# Design review of a minibinder against UreE

Target, the urease accessory protein UreE from Synechococcales: MSDNVSDHKPIVLEHRQVGEAVGDFPPDRRLQLPLTAEERTVLRGRRCSDCGLSLLLQLPREGPLQPGDRLLDRSRSWEVVVIAAPEPLLRVQADSVLELLQAAYHLGNRHVALELHDGELLLLKDSVLEAMLRSRGLRVSACERPFLPEGGAYGGSPSHAHRHSHVHSHSHETP

Starting binder, 63 residues: SMFTSRELRRMKKAELDKLRKAAIKYLDQGDSEGYIIYREAYRRAKAYFNREIKKAEAEEAAQ

The site combined target strand residues Arg30, Gly52 and Leu53 with loop residues His8, Pro27, Asp28, Asp50, Cys51 and Trp78. Two binder helices lay against it. All structures and binding outcomes here were computed, and none was measured.

Each variant introduced replacements into the working design, the best binder up to that point.

## Variant 1

Arg20→Tyr, Leu27→Val and Tyr42→Thr replaced residues touching target Gly52, Trp78 and the Asp50–Gly52 stretch, respectively. Carrying them, the binder formed a far weaker predicted interaction than the starting design. No reliable binding pose emerged, and no single replacement could be blamed.

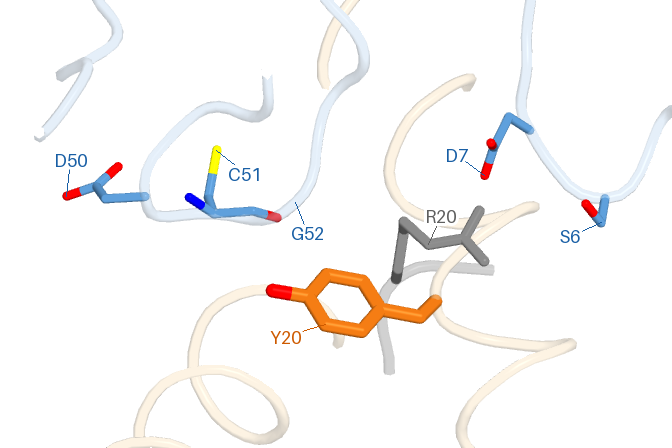
Arg20→Tyr overlaid on the earlier pose near target Asp7 and Gly52, with the old side chain gray, the new one orange and target residues blue. Each close-up shows one of several predicted models, with close polar atoms joined by dashes; the text follows the consensus of the predictions, so the two can differ.

## Variant 2

Arg39→Pro changed a helix 2 residue that hydrogen-bonded to the target backbone at Pro27 and Arg30 and touched Cys51. Severe impairment of predicted binding followed, with no dependable pose. Proline cannot make those bonds and probably also distorted the helix.

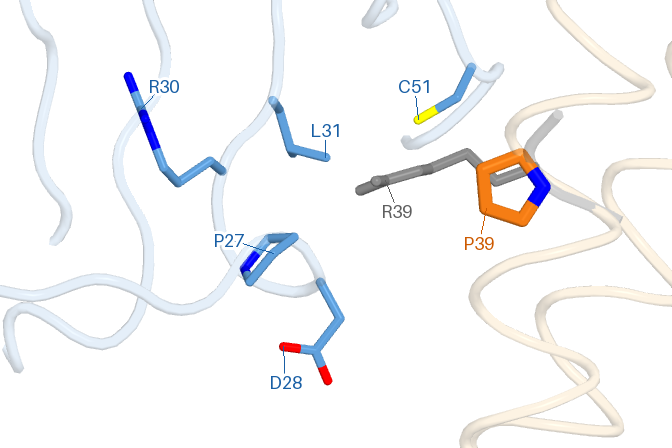
Arg39→Pro overlaid on the earlier pose, near target Pro27, Arg30 and Cys51.

## Variant 3

Ile24→Glu altered a contact with target His8 and Leu53, while binder Asp28→Glu and Glu33→Lys affected positions without steady contacts. Predicted affinity was far lower than the working design's, and placement became uncertain. A charge beside target Leu53 may have been costly, though it was not tested alone.

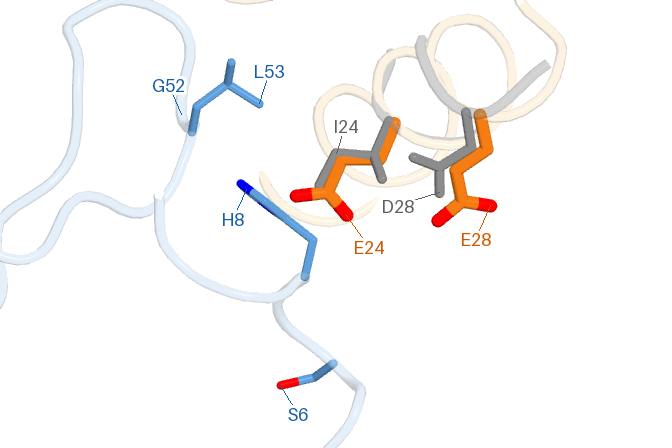
Binder Ile24→Glu and Asp28→Glu overlaid on the earlier pose, near target His8 and Leu53.

## Variant 4

Ile24→Ser and Ile36→Leu replaced one isoleucine against target His8 and Leu53 and another against target Asp28. The modelled interface bound far worse and had no settled geometry. Small, polar serine plausibly gave up nonpolar packing, although the replacements were not separated here.

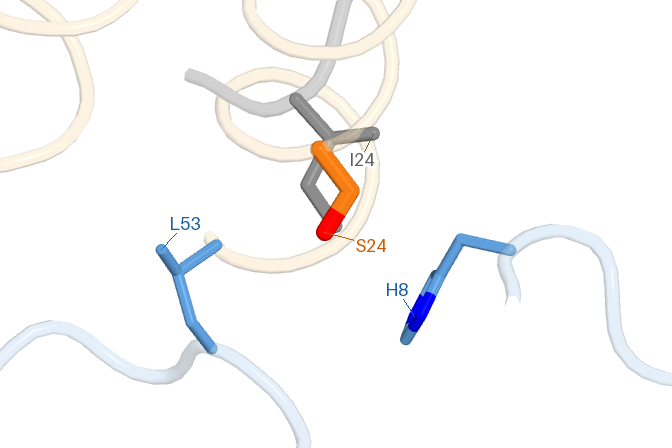
Ile24→Ser beside target His8 and Leu53.

## Variant 5

Tyr42→Val removed the helix 2 ring lying across target Asp50, Cys51 and Gly52. Versus the working design, it was predicted to bind far worse. No convincing pose remained, perhaps because valine was too short to cover that stretch.

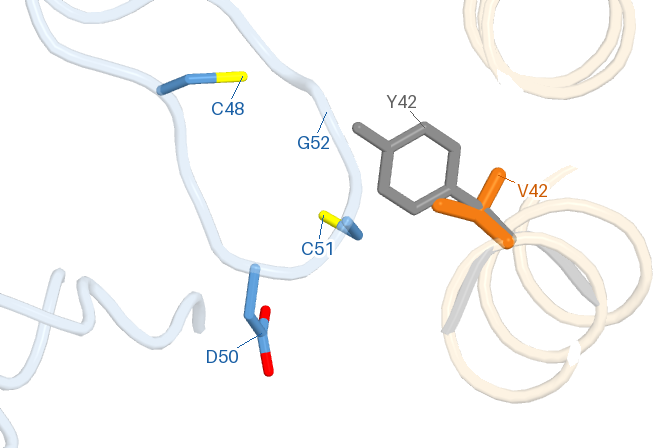
Tyr42→Val overlaid on the earlier pose, near target Asp50, Cys51 and Gly52.

## Variant 6

Gly34→Leu added a side chain at a helix 2 position with no steady target contact. This variant was expected to bind much worse and could not be placed reliably. Contacts did not explain it; leucine may have crowded the binder's own fold.

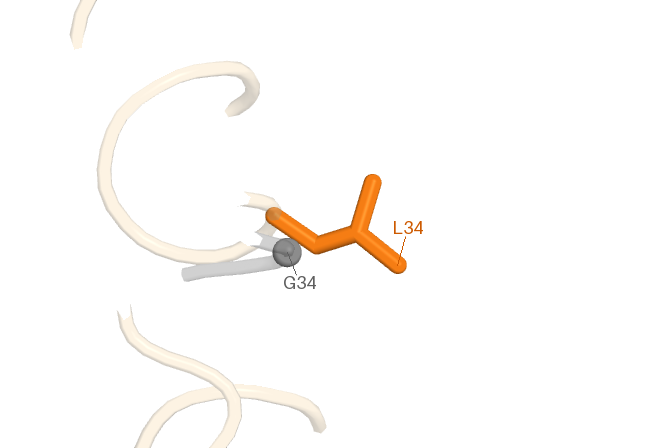
Gly34→Leu, with no target residue close enough to draw.

## Variant 7

Tyr35→Asn replaced a helix 2 ring resting on target Asp28 and Leu53. Carrying it, the binder formed a weaker predicted interaction than the working design. Its pose was uncertain, and the small amide probably could not replace the ring's packing.

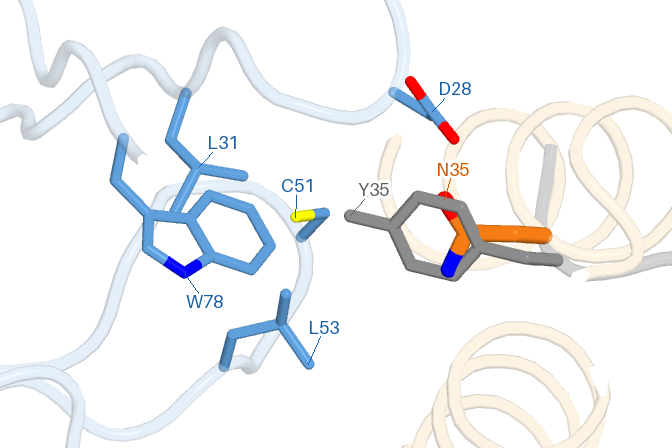
Tyr35→Asn near target Asp28, Leu31 and Leu53.

## Variant 8

Arg20→Lys and Tyr42→Asn changed two residues meeting target Gly52, with the tyrosine also covering Asp50 and Cys51. A large loss of predicted binding followed, leaving no trustworthy pose. Given variant 5, losing the ring was the likelier cause.

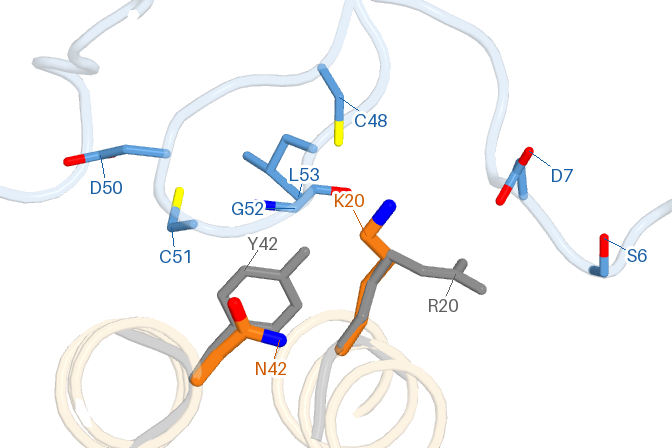
Tyr42→Asn and Arg20→Lys overlaid on the earlier pose, near target Asp50, Cys51 and Gly52.

## Variant 9

Leu27→Phe enlarged the helix 1 residue against target Trp78, and Arg39→Ala removed the side chain bonding to target Pro27 and Arg30. Computed affinity was far lower, with no clear placement. The lost hydrogen bonds were a plausible cause, as was crowding by phenylalanine.

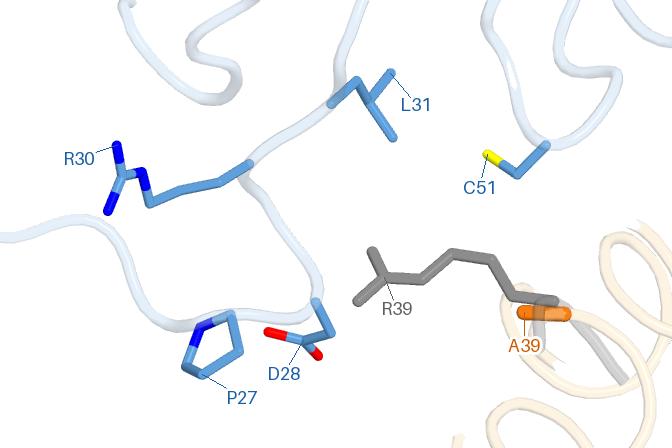
Arg39→Ala overlaid on the earlier pose, near target Pro27 and Arg30.

## Variant 10

Tyr35→Phe removed the hydroxyl from the ring against target Asp28 and Leu53. The modelled interface bound better, and this became the working design. Phenylalanine kept both contacts. Together with variant 7, this suggested that the ring supplied the useful packing, while a hydroxyl suited these partly nonpolar surroundings less well.

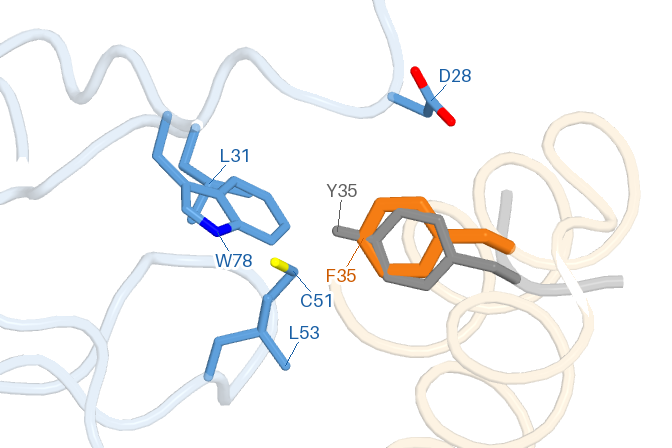
Tyr35→Phe near target Asp28, Leu31, Leu53 and Trp78.

## Variant 11

Ile24→Gln, Arg39→Val and Tyr42→Phe replaced residues engaging target Leu53, the Pro27 and Arg30 backbone, and Asp50–Gly52, respectively. Versus the working design, the combination was predicted to bind far worse. No reliable pose emerged; losing arginine's hydrogen bonds was again a suspect, though not isolated.

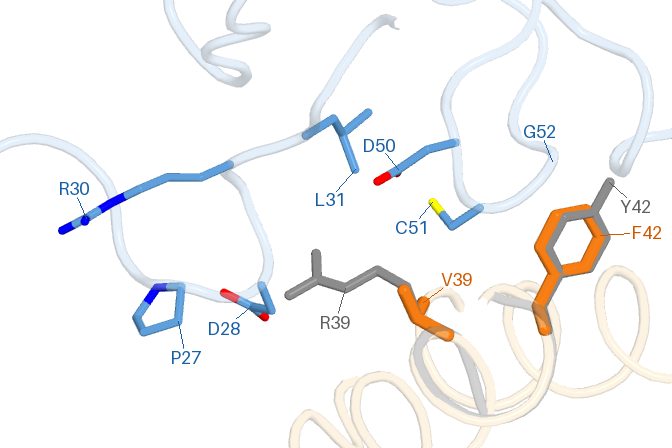
Arg39→Val and Tyr42→Phe overlaid on the earlier pose, near target Pro27, Arg30 and Cys51.

## Variant 12

Ile36→Tyr, Tyr42→Leu and Arg43→Asn altered helix 2 where it touched target Asp28, covered Asp50–Gly52 and formed a salt bridge with Asp50. This variant was expected to bind much worse, and its placement was unresolved. Losing both ring and charge beside target Asp50 may have contributed.

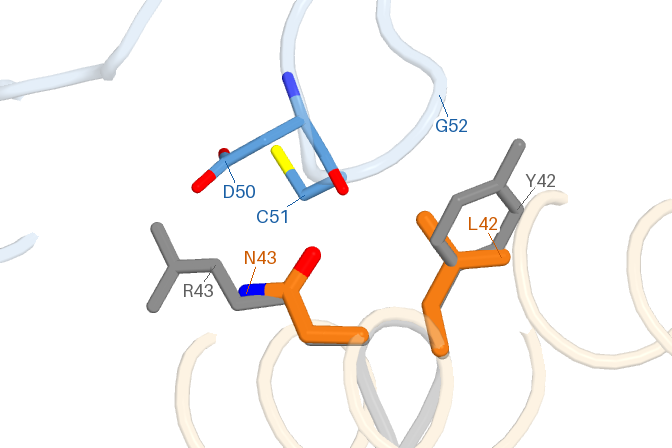
Tyr42→Leu and Arg43→Asn overlaid on the earlier pose, near target Asp50, Cys51 and Gly52.

## Variant 13

Leu27→Asp and Arg43→Tyr replaced the packing partner of target Trp78 and the salt-bridge partner of target Asp50. Carrying both, the binder formed a far weaker predicted interaction, without a dependable pose. A carboxylate probably suited the tryptophan poorly, but either replacement could have contributed.

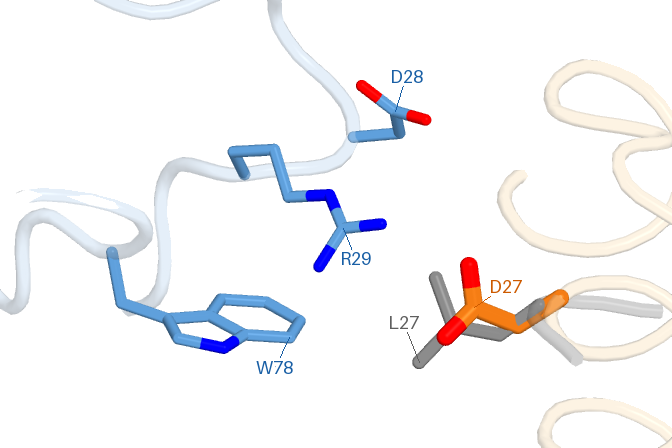
Leu27→Asp overlaid on the earlier pose, near target Asp28, Arg29 and Trp78.

## Variant 14

Ile24→Met and Tyr42→Phe changed the residues against target Leu53 and Asp50–Gly52. Predicted binding was impaired. Both new side chains kept those contacts, but binder Arg20 lost a salt bridge that the working design made with target Asp7. That loss, methionine's flexibility or the missing hydroxyl might have been responsible.

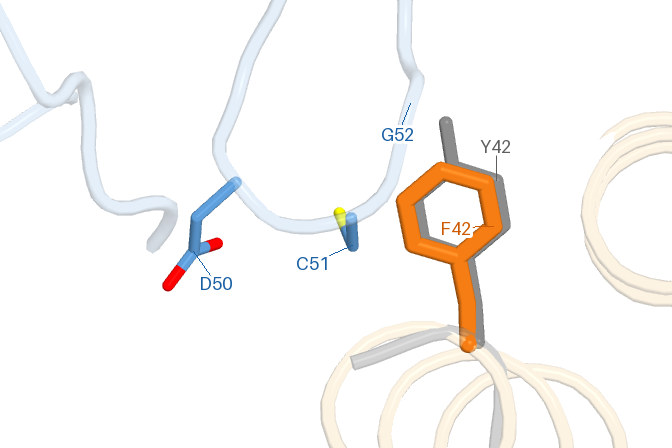
Tyr42→Phe beside target Asp50, Cys51 and Gly52.

## Variant 15

Ile24→Tyr and Tyr42→Lys again replaced the partners of target Leu53 and Asp50–Gly52. Computed affinity was far lower than the working design's, with no credible pose. The result fitted earlier losses of the ring at position 42, so it said little about Tyr24.

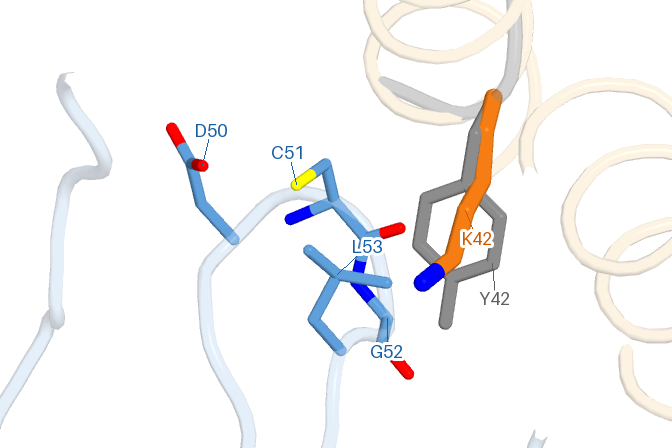
Tyr42→Lys overlaid on the earlier pose, near target Asp50, Cys51 and Gly52.

## Variant 16

Ile36→Leu reshaped the side chain against target Asp28. The modelled interface bound about the same, and the replacement was not kept. Leucine touched target Pro27 as well as Asp28, while binder Arg20 lost its bridge to target Asp7. This tolerance pointed to Ile24→Ser as the likelier problem in variant 4.

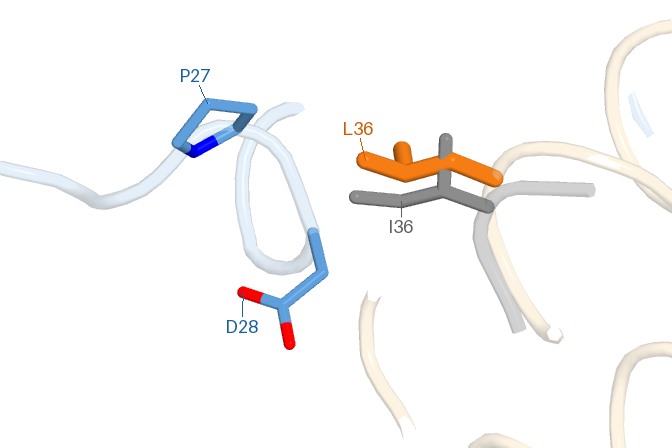
Ile36→Leu beside target Pro27 and Asp28.

## Variant 17

In helix 1, Arg20→Lys replaced a residue bridging to target Asp7 and touching Gly52, and Ala23→Gln replaced one without steady contacts. Versus the working design, the pair was predicted to bind better, and both were carried forward.

Lys20 still touched target Gly52 but lacked the bridge, and binder Ile24 lost contact with target Leu53. Gln23 hydrogen-bonded to the backbone of target Cys51, which plausibly outweighed those losses, although neither replacement was tested alone.

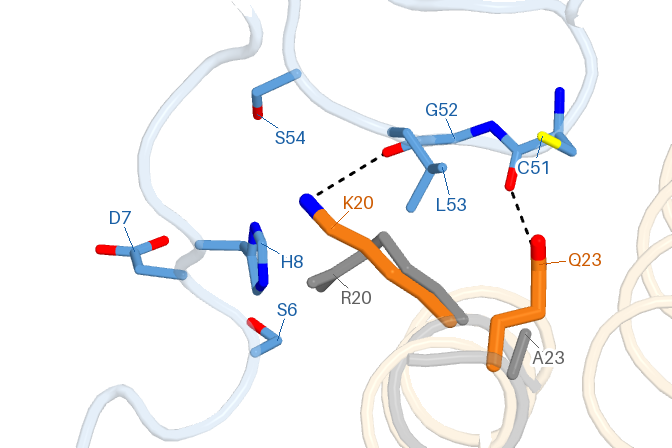
Arg20→Lys and Ala23→Gln near target Asp7, Cys51 and Gly52.

## Variant 18

Glu40→Asp and Glu59→Ala changed helix 2 residues with no steady target contacts. This variant was expected to bind much worse. Neither new residue engaged the target, so contacts offered no explanation; aspartate's lower helix propensity was one possibility.

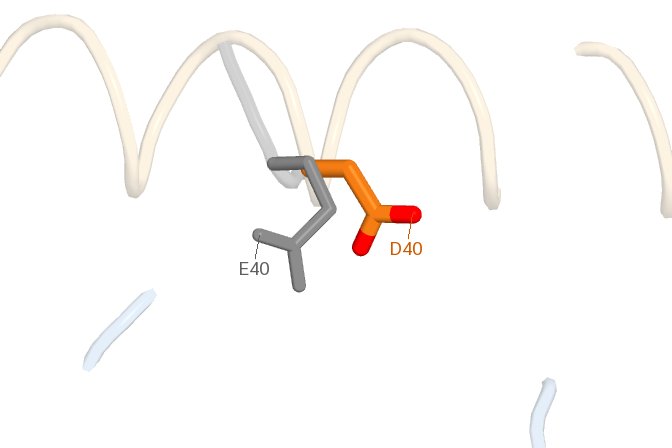
Glu40→Asp, with no target residue close enough to draw.

## Variant 19

Lys20→Arg, Ile24→Tyr and Arg43→Tyr replaced residues that touched target Gly52, rested on His8 and formed a salt bridge with Asp50, respectively. Carrying all three, the binder formed a stronger predicted interaction than the working design, and they were kept.

Arg20 stayed against target Gly52. Tyr24 lay on target His8 and Leu53 and hydrogen-bonded to the Ser54 backbone. Tyr43 hydrogen-bonded to target Asp50 and packed against it and Cys51, while binder Tyr42 lost its contact with that aspartate. The new tyrosines probably helped by combining ring packing with hydrogen bonding, but individual credit could not be assigned. Their poor showing in variants 13 and 15 may have reflected the accompanying replacements.

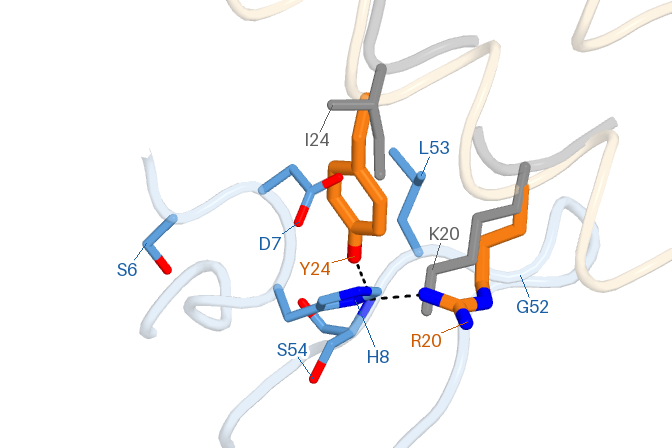
Ile24→Tyr and Lys20→Arg near target His8, Gly52, Leu53 and Ser54.

## Final design

Variant 19 was the best overall, with a confidently modelled interface and far better predicted binding than the start. Its net replacements were Ala23→Gln, Ile24→Tyr, Tyr35→Phe and Arg43→Tyr.

Final sequence: SMFTSRELRRMKKAELDKLRKAQYKYLDQGDSEGFIIYREAYYRAKAYFNREIKKAEAEEAAQ

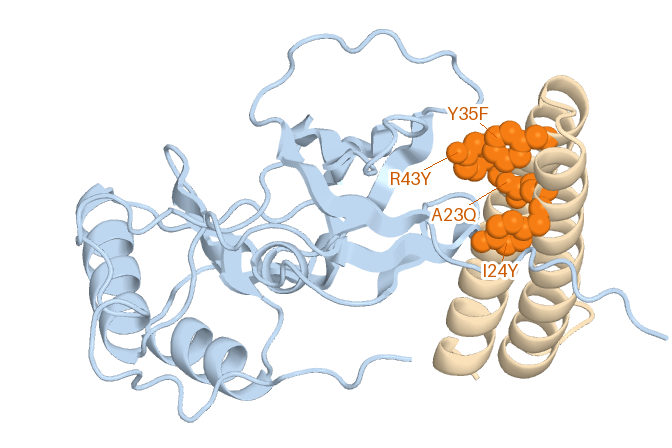
The whole final complex, with the target pale blue, the binder pale orange and side chains differing from the start as orange spheres.

## What the target wanted

On binder helix 2, the predictions favored phenylalanine at 35 against target Asp28 and Leu53, arginine at 39 bonding to the target backbone at Pro27 and Arg30, and tyrosine at 42 over target Cys51 and Gly52. Position 36 accepted isoleucine or leucine. In combination with other replacements, tyrosine at 43 suited target Asp50, so a salt bridge there appeared dispensable.

On helix 1, they favored arginine or lysine at 20 beside target Gly52, glutamine at 23 reaching the backbone of target Cys51, tyrosine at 24 across target His8 and Leu53, and leucine at 27 against target Trp78. All of that evidence came from combined replacements.

The predictions argued against nonaromatic residues at 35 or 42, losing Arg39 and adding bulk at Gly34. Less certainly, they disfavored small polar or acidic residues at 24, aspartate at 27, and assuming that positions away from the interface, such as 40 and 59, were free to change.